# Swapping Residues on an Antibody Fv Against Gamma-Glutamylcyclotransferase

The target is gamma-glutamylcyclotransferase from Eubacteriales, or possibly one domain of it. The binder is an antibody Fv, a VH paired with a VL, numbered sequentially along each chain. Every structure and every verdict here is computed; nothing has been measured at the bench.

Target sequence: MKKSYKLYAAYGSNMSLKQMARRCPGAKIFGVGVIENYKLTFRGSRRGLANIEKNEGASIPVVLWKITAICEKALDFYEGFPKLYVKKQIPVRFEEEEIEAMTYVMSDRYCNFPVKPSPYYIEMLQQGYESHGIIKDGIFDAVQDIYRELAMKKIYQR

Starting design: VH: EVHLVESGGALVKPGGSLKLSCAASGFTEDPFMSSWVRQTPDKRLEWVATIMLVGNSIYYPDSVKGQFTISRDNAKNTLYLQMSSLKSEDTAMYYCSIMESPGLGYWGQGTSVTVSS VL: DVLMTQTPLSLPVSLGDQASISCKSSQSLDDDDDDYFIEWYLQKPGQSPKLLVYKDEFLASGVPDRFSGSGSGTDFTLKISRVEAEDLGTYYCFQRLPGLNAFGGGTKLEIK

In the starting model, the two chains divide the work. VH lies against a target helix: F32 packs on K73, A74 and F77, V54 reaches P25, I70 and A74, and E29 forms a salt bridge with K73. VL brings a strongly acidic loop, D30 to D35, to the target's arginines. D32 pairs with R22, D33 and D35 with R23, and D34 with R47. Further along VL, F58 packs on L84 and Y110.

Each candidate is compared with the parent sequence, meaning the best design so far.

## VL Y36->A

The first swap replaces a large aromatic residue in the VL acidic loop with a small one. It is computed to be favorable, so A36 enters the parent sequence. Y36 packs on the target's R47; A36 gives that up, and its backbone hydrogen-bonds to R46 instead. The whole pose shifts. VL D30 now pairs with R46 and D34 with R23, while VH L53 loses its packing on K73. Perhaps the smaller side chain leaves the acidic loop freer to meet the arginines.

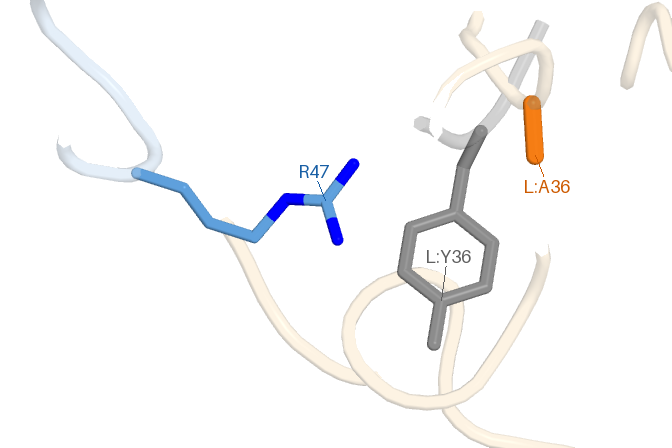
Close-up of VL Y36->A beside target residue R47, with the old side chain in gray, the new one in orange and the target in blue. The close-ups each come from a single predicted structure, whose polar contacts are dashed; some don't hold up in repeat predictions, and the text doesn't count them.

## VH F32->P

Now to VH, and the residue that packs on K73, A74 and F77. With proline there, the candidate is a far poorer predicted binder, and the parent sequence stands. The model no longer places the binder with any confidence, so there are no new contacts to read. A likely reason is size: proline offers much less nonpolar surface than phenylalanine to cover this patch.

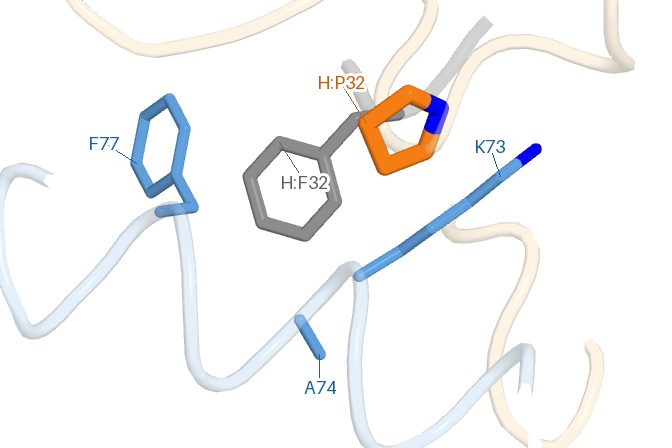
Close-up of VH F32->P near target residues K73, A74 and F77.

## VH E29->Y + VH F32->M + VL R96->Y

This candidate changes three positions at once, and predicted binding is greatly reduced. The parent sequence is kept. Before the swaps, E29 pairs with the target's K73, F32 covers K73, A74 and F77, and R96 only grazes F77. Afterwards, no trustworthy placement remains. Losing E29's negative charge opposite a lysine may contribute, but the three swaps can't be told apart.

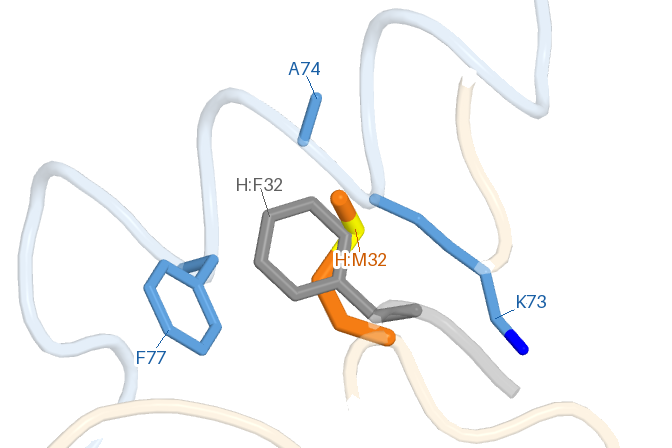
Close-up of VH F32->M, one of three swaps, near target residues K73, A74 and F77.

## VH D30->L

A single swap trades a charged side chain for a nonpolar one. It is predicted to be tolerated, with binding about the same, and the parent sequence is not updated. In both versions, residue 30 hydrogen-bonds to the target's K73 through its backbone. That probably explains the small effect, since the contact doesn't depend on the side chain. VH V54 does lose its packing on A74.

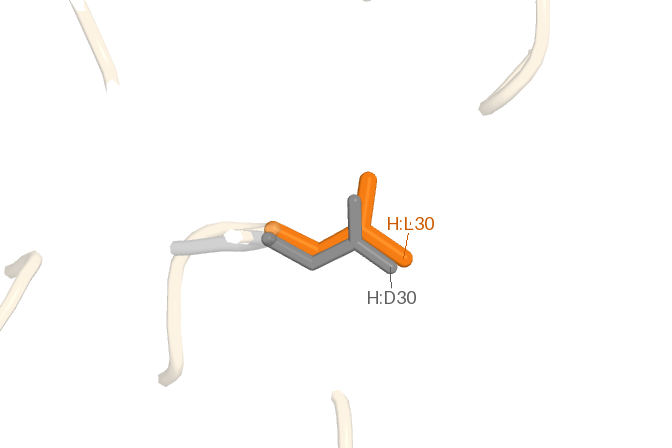
Close-up of VH D30->L, where no target residue is close enough to be drawn.

## VH M52->K + VH G55->N + VL E57->D

Two CDR-H2 swaps join one in CDR-L2. In silico, this candidate underperforms the parent sequence by a wide margin and is dropped. M52 and G55 sit only at the fringe, near the target's Y78 and P25. E57 does more, hydrogen-bonding to S45 and Y110 and packing on Y110. Aspartate keeps the charge but is shorter, so it may not reach as well. With no reliable pose and three swaps together, that remains a guess.

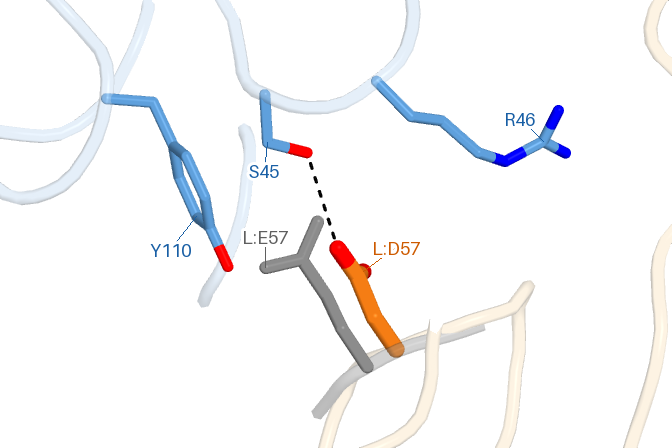
Close-up of VL E57->D, one of three swaps, near target residues S45, R46 and Y110.

## VH L53->E + VL D35->R + VL F58->L

Here one swap reverses a charge in the acidic loop. The candidate is a poorer predicted binder, and the parent sequence holds. Two of the positions keep their contacts: E53 still packs on the target's I70, and L58 still packs on K83, L84 and Y110. The third does not. D35 pairs with R22 and R23, whereas R35 finds no lasting partner. Like charges repel, so an arginine facing arginines is a plausible culprit, though not an isolated one. VL E57 also loses its contacts with Y110.

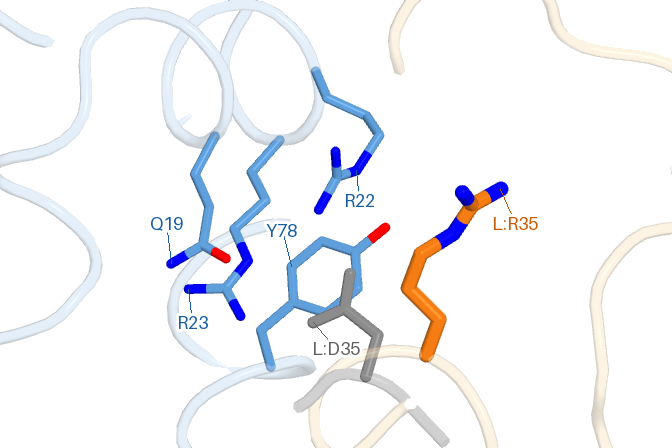
Close-up of VL D35->R, one of three swaps, near target residues Q19, R22, R23 and Y78.

## VH P31->R + VL D56->E

The next pair adds a positive charge to VH and lengthens an acid in VL. The combination is predicted to be severely damaging, and the parent sequence is unchanged. P31 sits lightly against the target's K73, while D56 packs on R46 and forms a salt bridge with it. The new pose can't be trusted. Arginine near K73 could be repelled, whereas glutamate preserves D56's charge, but the pair was never split.

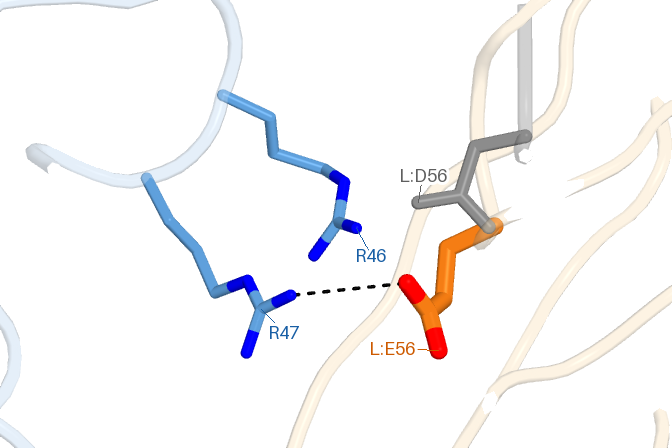
Close-up of VL D56->E, one of two swaps, near target residues R46 and R47.

## VH P31->Q + VL D30->E

Position 31 of VH changes again, this time to an uncharged polar residue, alongside another lengthened acid in VL. This candidate outperforms its parent in silico, so both swaps are carried forward. The contacts at the swapped sites don't explain it. Q31 has no lasting contact, and E30 gives up D30's salt bridge with the target's R46 to rest lightly near Y120. Elsewhere, VL D34 gains a salt bridge with R22 and F37 packs on Y78, but D35 loses its pairing with R23. The balance is mixed, and the cause stays open.

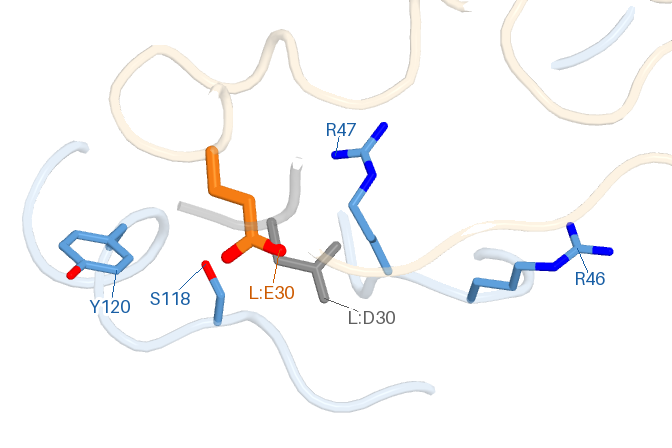
Close-up of VL D30->E, one of two swaps, near target residues R46, R47, S118 and Y120.

## VL D34->P

D34 sits in the middle of the acidic loop, and proline carries no charge. The swap is computed to be unfavorable, so D34 stays in the parent sequence. D34 forms salt bridges with both R22 and R23 of the target; P34 packs on M124 instead. Neighboring D35 picks up both arginines, yet the prediction still falls. Losing one negative charge opposite this basic patch is the simplest explanation.

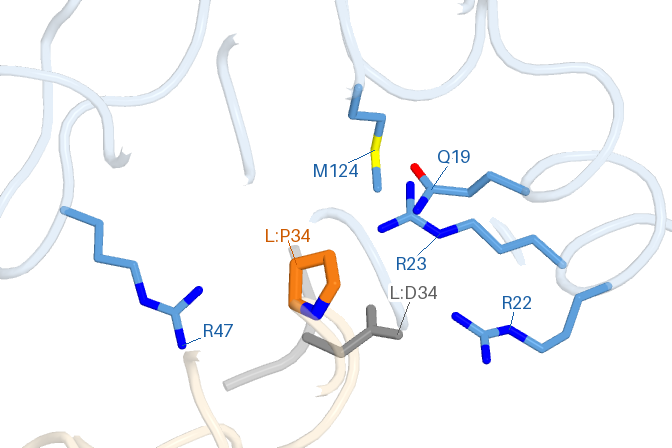
Close-up of VL D34->P near target residues Q19, R22, R23, R47 and M124.

## VH E100->F

In CDR-H3, an acid gives way to an aromatic ring. Predicted binding is reduced, and the parent sequence keeps E100. The backbone of E100 hydrogen-bonds to the target's K73, while F100 only brushes against that lysine. VL D34 also loses its salt bridges with R22 and R23. A negative charge probably suits the surroundings of K73 better than a neutral ring, although the model shows no salt bridge from E100 itself.

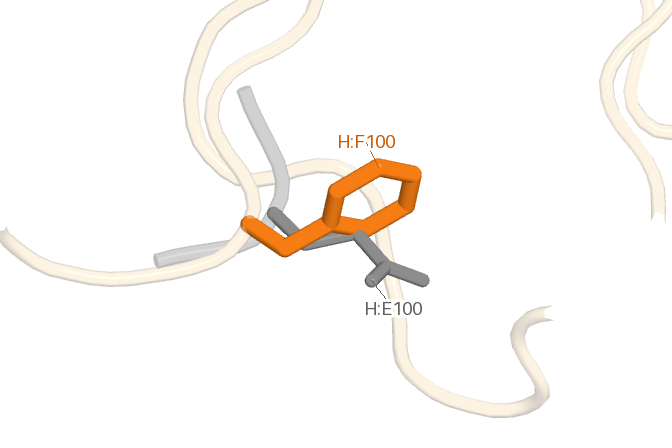
Close-up of VH E100->F, where no target residue is close enough to be drawn.

## VL E30->G + VL D31->G + VL K55->R

Three VL swaps arrive together, two of them removing acidic side chains. The result is a poorer predicted binder than the parent sequence, which remains in place. D31 packs on the target's Y120, but G31 scarcely meets it, and G30 loses even the light contact E30 had. R55 trades packing on G80 for a hydrogen bond to the backbone of Y78. Glycine has no side chain to offer Y120, which may be the weakness, though the trio is untested one by one.

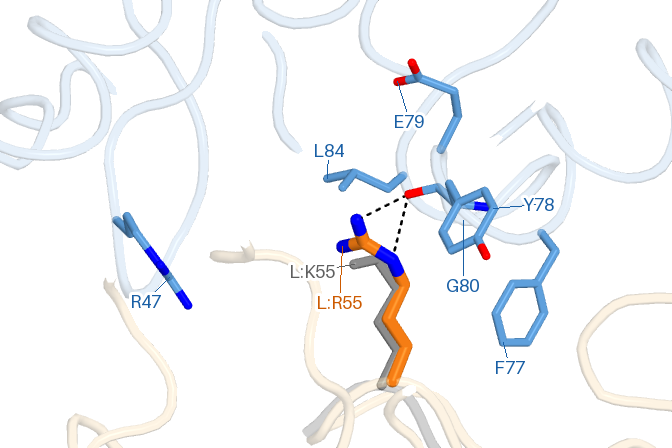
Close-up of VL K55->R, one of three swaps, near target residues R47, F77, Y78, E79, G80 and L84.

## VH V54->Y + VH P102->N + VL E57->D

Aspartate returns at VL 57, now with two VH swaps. This combination is predicted to be highly damaging, and the parent sequence is retained. V54 packs on the target's P25, I70 and A74, P102 packs on F77, and E57 hydrogen-bonds to S45 and Y110. None of these can be followed into a confident new pose. Tyrosine may simply be too bulky where valine fits, but any of the three could be responsible.

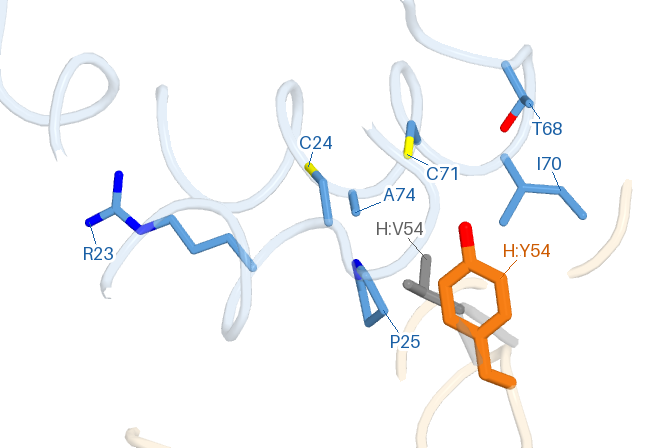
Close-up of VH V54->Y, one of three swaps, near target residues R23, C24, P25, T68, I70, C71 and A74.

## VH F32->L + VH S57->R + VL D31->E

Position 32 of VH comes up once more, with an added positive charge in CDR-H2 and a longer acid in VL. The trio is predicted to be advantageous, and all three swaps join the parent sequence. L32 keeps F32's packing on the target's K73, A74 and F77, and E31 still packs on Y120. The clearest new contact is at 57: S57 has no lasting one, while R57 hydrogen-bonds to the backbone of A21 and R22 and packs on P25. Arginine's longer side chain plausibly makes that reach possible, but the gain belongs to the group.

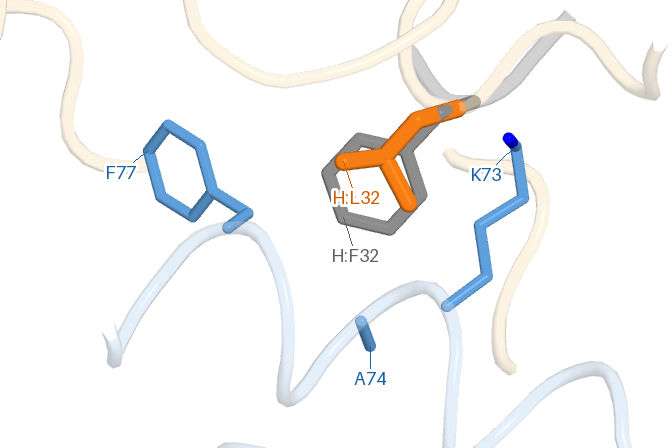
Close-up of VH F32->L, one of three swaps, near target residues K73, A74 and F77.

## VL P98->F

Next, a small CDR-L3 residue becomes a large aromatic one. The swap is computed to be unfavorable, and P98 stays. P98 lies lightly against the target's F77 and Y78, while F98 packs on R22 and Y78. More contact at this site, then, does not mean a better prediction. VL D33 loses its hydrogen bond to S13 and its salt bridge with R23, perhaps because the added bulk disturbs the acidic loop.

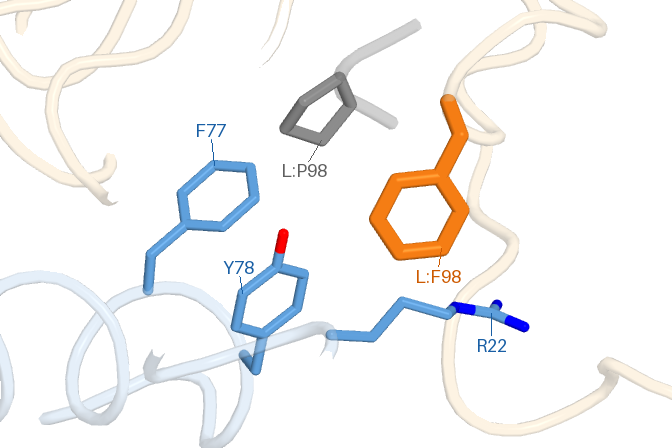
Close-up of VL P98->F near target residues R22, F77 and Y78.

## VL D34->P, on the updated parent

The same proline swap is now made in a changed background. It underperforms the parent sequence in silico, as it did before, and D34 is kept. Again the salt bridges with the target's R22 and R23 give way to packing on M124. D33 and D35 re-pair with R22 and R23, but D33 loses its hydrogen bond to S13. The loss of charge remains the likeliest reason.

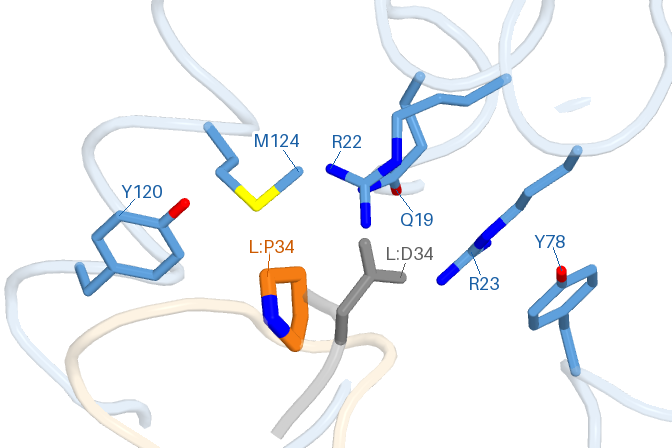
Close-up of VL D34->P on the updated parent, near target residues Q19, R22, R23, Y78, Y120 and M124.

## The best design

The best design overall is the parent sequence as it now stands, carrying VH P31->Q + F32->L + S57->R and VL D30->E + D31->E + Y36->A. It is a far better predicted binder than the starting design.

Final design: VH: EVHLVESGGALVKPGGSLKLSCAASGFTEDQLMSSWVRQTPDKRLEWVATIMLVGNRIYYPDSVKGQFTISRDNAKNTLYLQMSSLKSEDTAMYYCSIMESPGLGYWGQGTSVTVSS VL: DVLMTQTPLSLPVSLGDQASISCKSSQSLEEDDDDAFIEWYLQKPGQSPKLLVYKDEFLASGVPDRFSGSGSGTDFTLKISRVEAEDLGTYYCFQRLPGLNAFGGGTKLEIK

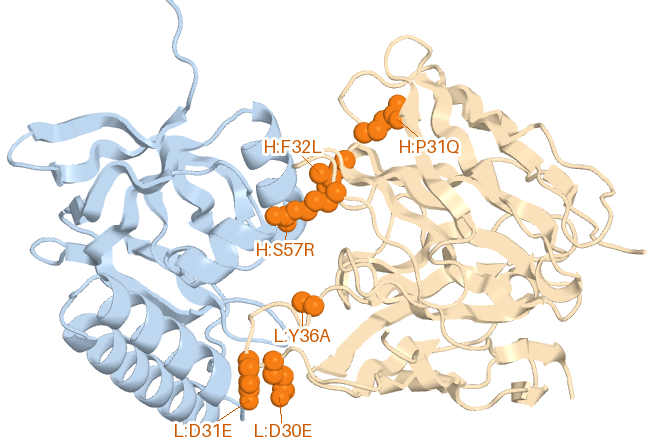
The whole final complex, with the target in pale blue, the binder in pale orange and the side chains that differ from the start as orange spheres.

## What this target wants from a binder

The predictions favor a nonpolar VH surface against the helix around K73, A74 and F77. At VH 32, leucine or phenylalanine serves; proline fails alone, and methionine has been seen only in a failed group. Valine at VH 54 suits P25, I70 and A74, and tyrosine there is doubtful. Acids at VH 29 and 100 fit the neighborhood of K73, with the evidence clearer at 100. Position 30 of VH tolerates leucine. Arginine at VH 57 looks useful for reaching A21 and R22, though it was never tested alone.

On VL, the target's arginines call for negative charge. D34 has the firmest support, since proline lowers the prediction in two backgrounds. D33 and D35 also pair with arginines, and a positive charge at 35 looks risky. Acidic side chains at 30 and 31 appear preferable to glycine, while alanine at 36 is favored over tyrosine. Leucine at 58 keeps phenylalanine's packing, but its own effect is unknown. Glutamate at 57 is the cautious choice, as aspartate appears only in failed groups.

What to avoid, then, is losing charge opposite the arginines, adding positive charge near them or near K73, and forcing bulk into VL 98.